# Editing a nanobody against alpha-ribazole phosphatase

The target is alpha-ribazole phosphatase from Fibrobacterota.

Target sequence: MILWTFRHTKPFNPQDVCYGRLDFDVSPSFPEESSKAIEAYLKTDAKPTRLFSSPLLRCLRLAQKVSEATGLAIEKQSAIQEINFGSWEGQKLTAVPRSEMRAWKEDLRGFRFPGGESFYDVDERVKKFLATLDEHGEYLWISHAGVIAALYHFACGLPDEEFVEGMFSYAMVSRFEIKRDTNGEFRGTVTKIHDGIQMPPLQMD

Starting nanobody, numbered sequentially along the chain: QLQLVESGGGLVQAGGSMRLSCAASRNFPIAVMGWHRQAPGKQRELVAKIAARITSYADSVKGRFTISRDNTKNTVYLQMNSLKVEDTAVYYCAARVFFSDQVYWGQGTQVTVSS

All structures and binding effects here are predictions, not measurements.

## Mutant 1

Problem: The nanobody's asparagine 27 goes to tryptophan in CDR1, and valine 97 to tyrosine in CDR3. Asn27 grazes target Lys105, and Val97 rests against target Leu93. What do larger rings do?

Solution: Computed binding holds level, so the starting design remains the parent. The nanobody shifts, Trp27 meets target Met101 and Lys105, and Tyr97 only brushes Leu93. Gains and losses may cancel.

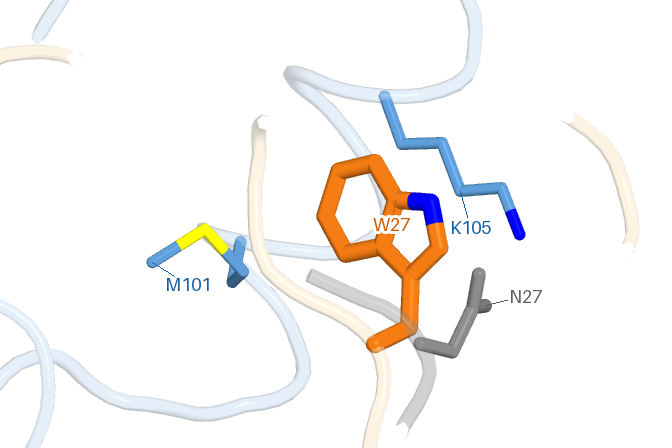
Asparagine 27 to tryptophan, with the old side chain gray, the new one orange, and target Met101 and Lys105 blue. Throughout, dashed lines are the polar contacts of just the one model drawn; some don't hold up in repeat predictions, and the text doesn't count them.

## Mutant 2

Problem: CDR1's Pro29 lies against target Met101 and Trp104, while CDR3's Ser100 hydrogen-bonds to target Asp16. What follows from proline 29 to methionine with serine 100 to histidine?

Solution: Computed binding goes down. The model cannot place this mutant reliably, so contacts cannot tell us which edit is responsible.

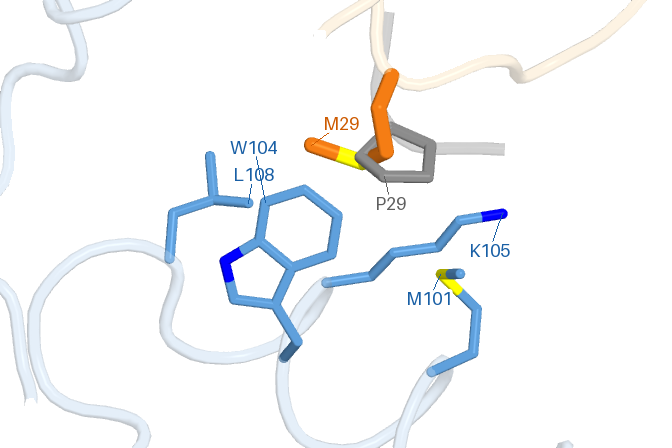
Proline 29 to methionine, near target Met101 and Trp104.

## Mutant 3

Problem: CDR2's Ile54 touches target Val164 and Met167. Does trimming isoleucine 54 to valine matter?

Solution: The edit is computed to be neutral and is not kept. Val54 reaches both hydrophobic partners, which probably explains the tolerance.

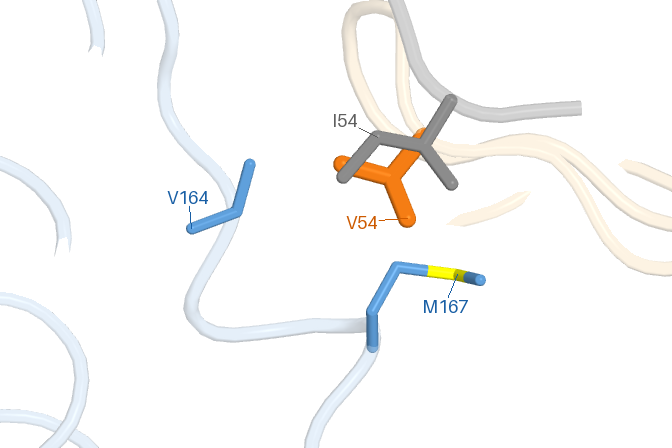
Isoleucine 54 to valine, beside target Val164 and Met167.

## Mutant 4

Problem: CDR3's Asp101 leans on target Tyr170 and hydrogen-bonds to it. Its backbone bonds to target Asp16, bringing two negative charges close. How does aspartate 101 to histidine fare?

Solution: The mutant is less likely to bind, by the model, and its placement is uncertain. Aspartate's hydrogen bonding may outweigh the repulsion.

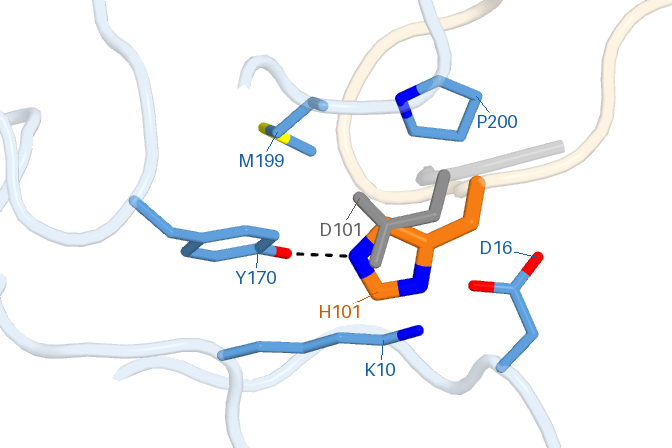
Aspartate 101 to histidine, near target Asp16 and Tyr170.

## Mutant 5

Problem: CDR1's Ala31 skims target Gly166, and Asp101 engages target Asp16 and Tyr170. What about alanine 31 to histidine with aspartate 101 to tryptophan?

Solution: Computed binding goes down sharply, and no dependable arrangement emerges. Crowding is plausible, though either larger side chain could be responsible.

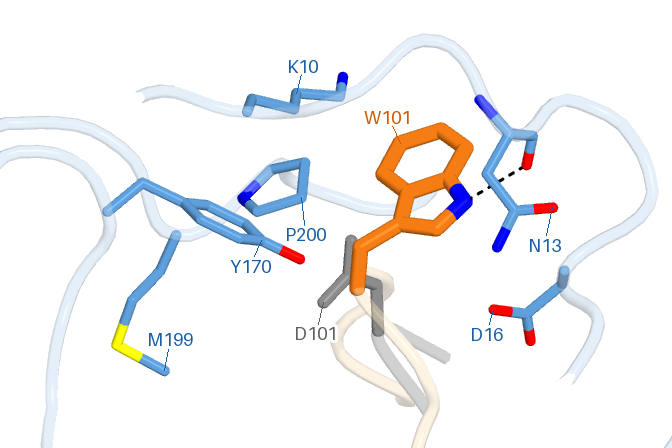
Aspartate 101 to tryptophan, near target Asp16 and Tyr170.

## Mutant 6

Problem: CDR3's Phe98 sits against target Trp104, Phe163 and Glu165. What comes of adding a hydroxyl, phenylalanine 98 to tyrosine?

Solution: Predicted binding hardly moves, and the parent stays. Tyr98 keeps those neighbors and hydrogen-bonds to the Phe163 backbone, perhaps only repaying the cost of taking the hydroxyl out of water.

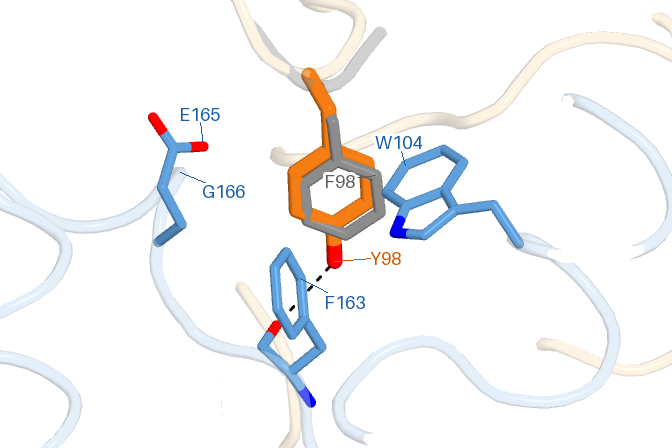
Phenylalanine 98 to tyrosine, beside target Trp104, Phe163 and Glu165.

## Mutant 7

Problem: The nanobody's Asp101 hydrogen-bonds to target Asp16 and Tyr170. How does a hydrophobic edit, aspartate 101 to isoleucine, compare?

Solution: It is computed to be unfavorable, with no trustworthy binding position. Isoleucine's side chain cannot hydrogen-bond to Tyr170, a possible cause.

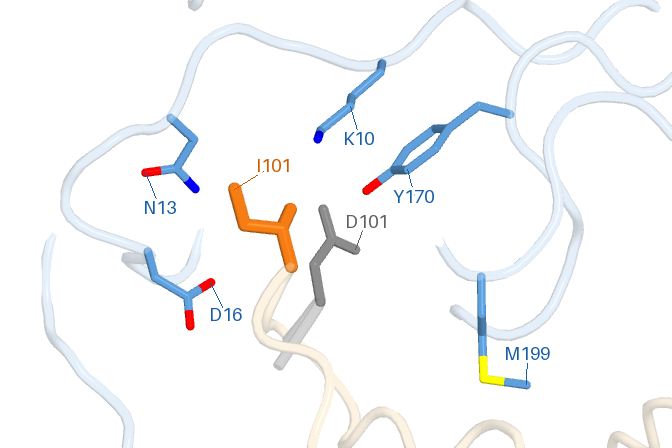
Aspartate 101 to isoleucine, near target Asp16 and Tyr170.

## Mutant 8

Problem: CDR1's Phe28 just reaches target Lys105, and Asp101 contacts target Asp16 and Tyr170. What happens with phenylalanine 28 to methionine and aspartate 101 to asparagine?

Solution: Computed binding goes down, and the geometry is unresolved. Asparagine keeps aspartate's shape, so the carboxylate itself may matter, although the second edit clouds that inference.

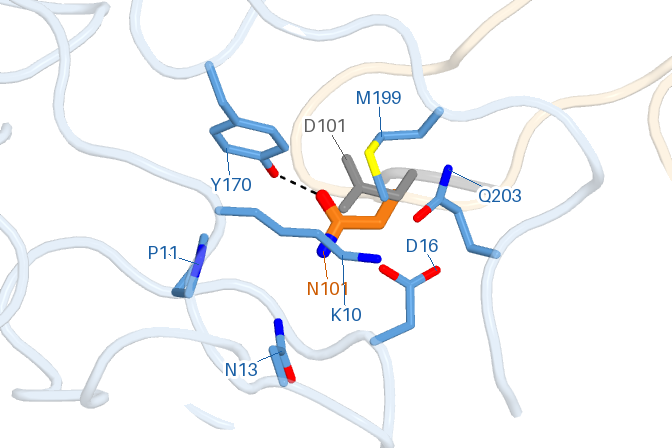
Aspartate 101 to asparagine, near target Lys10, Asp16 and Tyr170.

## Mutant 9

Problem: CDR3's Phe99 nestles among target Cys18, Phe85, Leu93, Trp104 and Phe113. How does this pocket respond to phenylalanine 99 to glutamine?

Solution: Computed binding is about unchanged, and the parent keeps phenylalanine. Gln99 retains Cys18 and Phe85 and hydrogen-bonds to the backbone of target Tyr19, possibly offsetting lost packing.

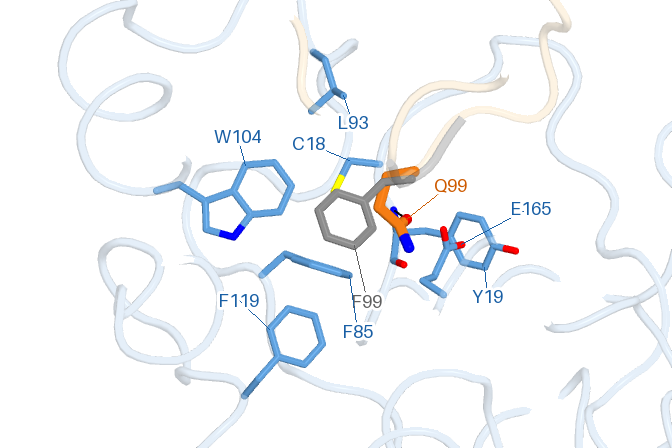
Phenylalanine 99 to glutamine, among target Cys18, Tyr19 and Phe85.

## Mutant 10

Problem: The nanobody's Phe28 grazes target Lys105, while CDR3's Arg96 lightly touches target Gly166 and Met199. What do phenylalanine 28 to glutamate and arginine 96 to phenylalanine do?

Solution: By the model, this mutant is less likely to bind. It has no reliable placement, and the faint original contacts do not explain why.

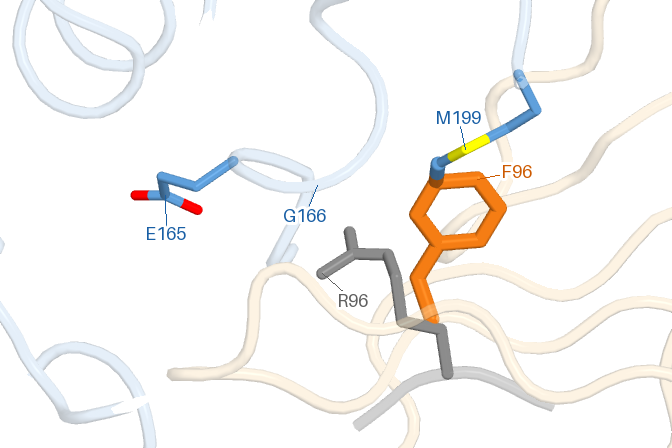
Arginine 96 to phenylalanine, near target Glu165, Gly166 and Met199.

## Mutant 11

Problem: CDR2's Ser56 has no consistent partner on the target. Does serine 56 to aspartate make a difference?

Solution: Computed binding goes up, and this mutant becomes the parent. Asp56 forms a salt bridge with target Lys192, which apparently outweighs repulsion from nearby target Asp195. The nanobody's Pro29 also picks up target Leu93.

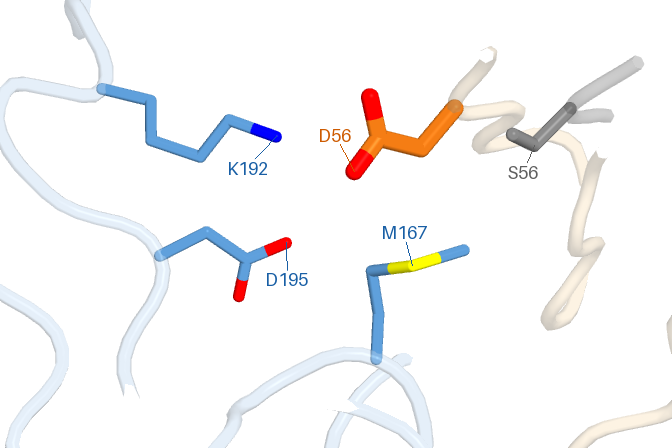
Serine 56 to aspartate, near target Lys192 and Asp195.

## Mutant 12

Problem: In this parent, Asn27's backbone hydrogen-bonds to target Lys105, and Ser100 bonds to target Asp16. What results from asparagine 27 to aspartate with serine 100 to histidine?

Solution: The pair is computed to be neutral and is left behind. Asp27 forms a salt bridge with Lys105, and His100 trades Asp16 for packing against target Leu93. The nanobody shifts and loses its Asp56 bridge, so one ion pair may replace another.

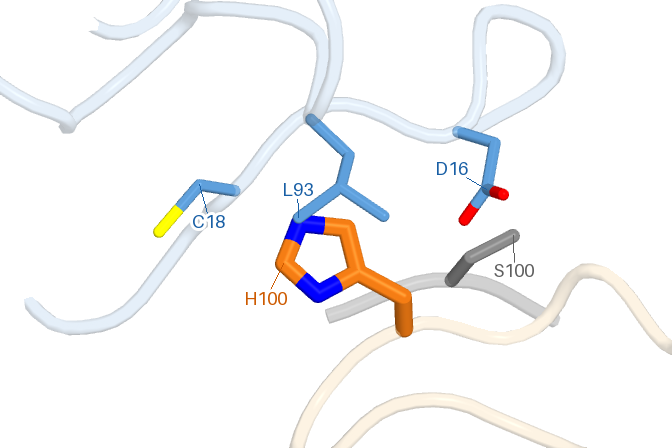
Serine 100 to histidine, near target Asp16, Cys18 and Leu93.

## Mutant 13

Problem: The parent's Asp56 pairs with target Lys192, and its Phe98 contacts target Trp104 and Phe163. How do aspartate 56 to glycine and phenylalanine 98 to proline fare?

Solution: Together they are computed to be unfavorable. The nanobody moves, Gly56 has no steady partner, and Pro98 keeps only Trp104. The lost salt bridge is a plausible cause, but this pair cannot separate the edits.

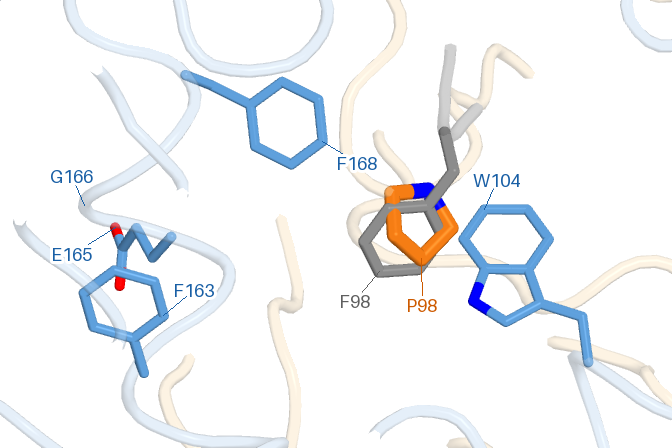
Phenylalanine 98 to proline, near target Trp104, Phe163 and Glu165.

## Mutant 14

Problem: Ala94, at the base of CDR3, brushes target Met199. What does alanine 94 to valine change?

Solution: Predicted binding stays much the same, so alanine remains. Val94 only skims target Leu202, and some packing elsewhere is lost. The added bulk seems to find little to hold.

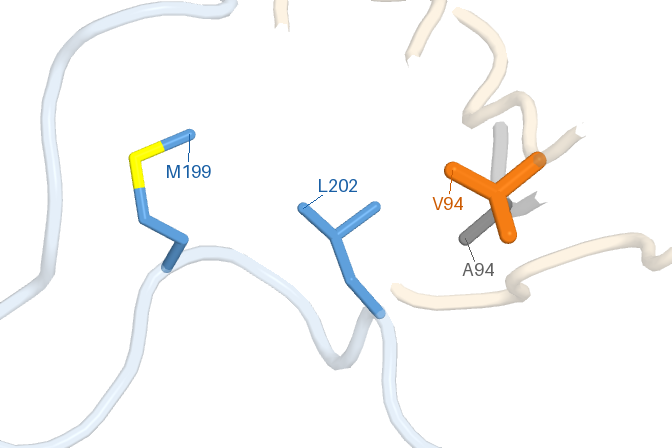
Alanine 94 to valine, near target Met199 and Leu202.

## Mutant 15

Problem: In CDR2, Ala52 rests on target Glu162 and Asp56 bridges to target Lys192. What about alanine 52 to serine with aspartate 56 to serine?

Solution: Computed binding goes down. Ser52 hydrogen-bonds to Glu162, but Ser56 loses the bridge, and packing thins elsewhere. Undoing the edit from mutant 11 probably contributes.

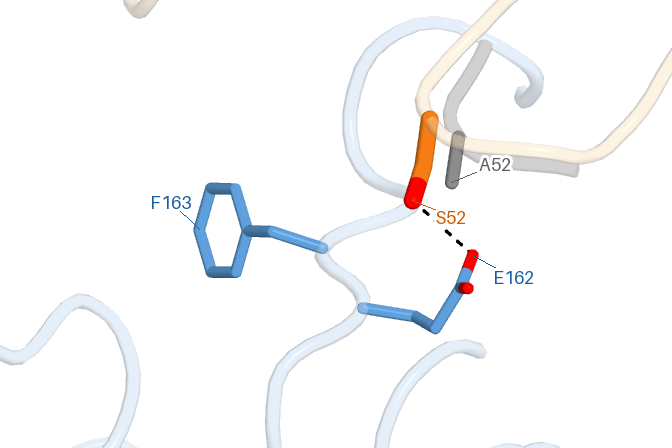
Alanine 52 to serine, beside target Glu162 and Phe163.

## Mutant 16

Problem: The parent's Phe28 scarcely meets target Lys105, while its Ile54 lies against target Leu158, Val164 and Met167. What follows from phenylalanine 28 to leucine and isoleucine 54 to leucine?

Solution: The mutant is more likely to bind, by the model, and becomes the parent. Leu28 makes no lasting contact. Leu54 meets target Tyr152, Val164 and Met167, while the nanobody's Arg53 takes up Leu158. Leucine's branching may suit this patch, though neither edit is tested alone.

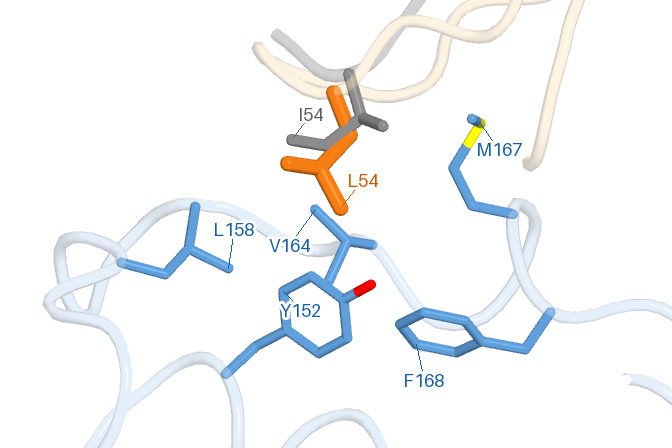
Isoleucine 54 to leucine, among target Tyr152, Leu158, Val164 and Met167.

## Mutant 17

Problem: The nanobody's Ser100 hydrogen-bonds to target Asp16. What is the effect of serine 100 to phenylalanine?

Solution: The edit is computed to be unfavorable. Phe100 spreads across target Val17, Cys18, Lys92 and Leu93, but the hydrogen bond disappears and CDR2 loses packing against target Tyr152 and Leu158. Accommodating the large ring may disturb the fit elsewhere.

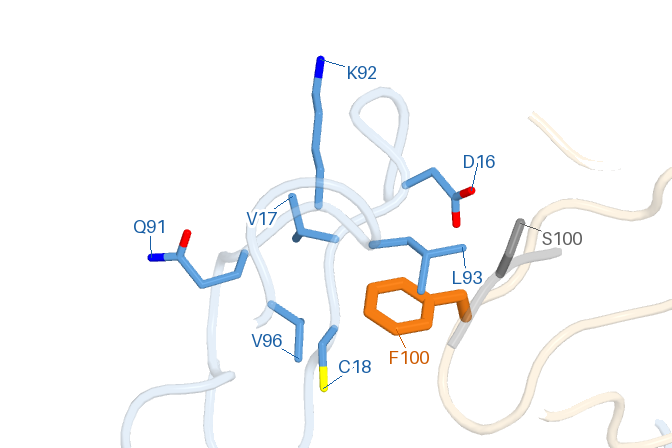
Serine 100 to phenylalanine, near target Asp16, Val17, Cys18, Lys92 and Leu93.

## Mutant 18

Problem: The parent's Phe98 touches target Trp104 and Phe163. What does phenylalanine 98 to proline do alone?

Solution: Computed binding goes up, and the edit is kept. Pro98 holds both partners, while the nanobody's Pro29, Leu54 and Phe99 gain target Leu108, Leu158 and Phe119, respectively. Pro29 leaves target Leu93, and Arg53 loses its backbone bond to target Glu162. Proline may stiffen CDR3 in a useful shape, which suggests that mutant 13 suffers from its Gly56 or its different parent.

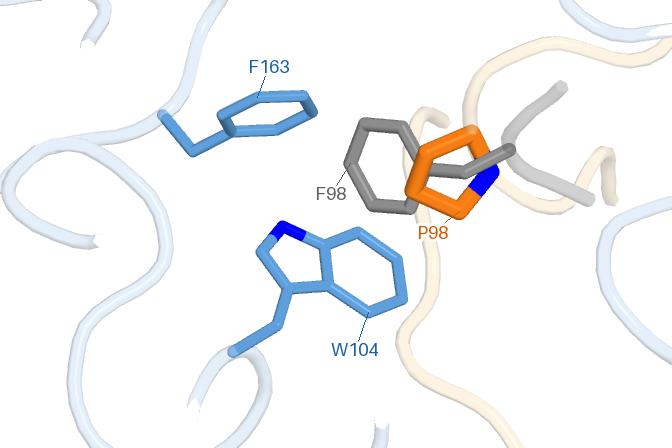
Phenylalanine 98 to proline, beside target Trp104 and Phe163.

## What the target wants

The best design overall is mutant 18: QLQLVESGGGLVQAGGSMRLSCAASRNLPIAVMGWHRQAPGKQRELVAKIAARLTDYADSVKGRFTISRDNTKNTVYLQMNSLKVEDTAVYYCAARVPFSDQVYWGQGTQVTVSS

It carries phenylalanine 28 to leucine, isoleucine 54 to leucine, serine 56 to aspartate and phenylalanine 98 to proline. By the model, it is far more likely to bind than the start, and its interface is predicted with confidence.

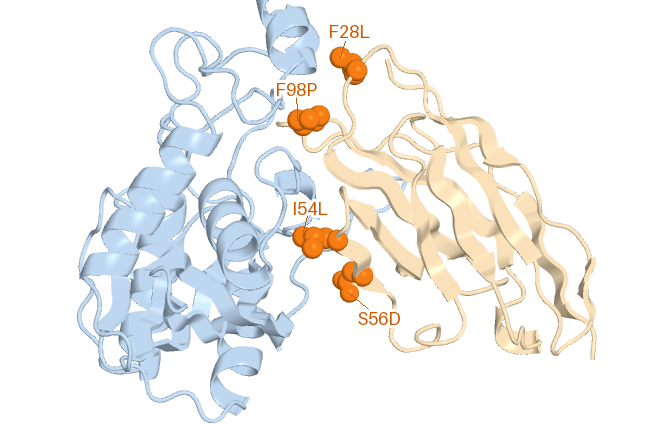
The final complex, with the target pale blue, the nanobody pale orange and the changed side chains as orange spheres.

In CDR3, the predictions favor proline at 98 against target Trp104 and Phe163, and phenylalanine at 99 in the aromatic pocket, though glutamine is tolerated. They favor small, polar serine at 100 for target Asp16 and aspartate at 101 for target Tyr170.

In CDR2, they favor a hydrophobic side chain at 54 against target Val164 and Met167, with leucine in the best design, and aspartate at 56 facing target Lys192. The modelled interface also retains Arg53's salt bridge to target Glu162 and Pro29's packing against target Trp104.

The predictions argue against replacing the nanobody's Asp101, removing the charge at 56 or putting phenylalanine at 100. Extra contacts alone do not reliably raise computed binding.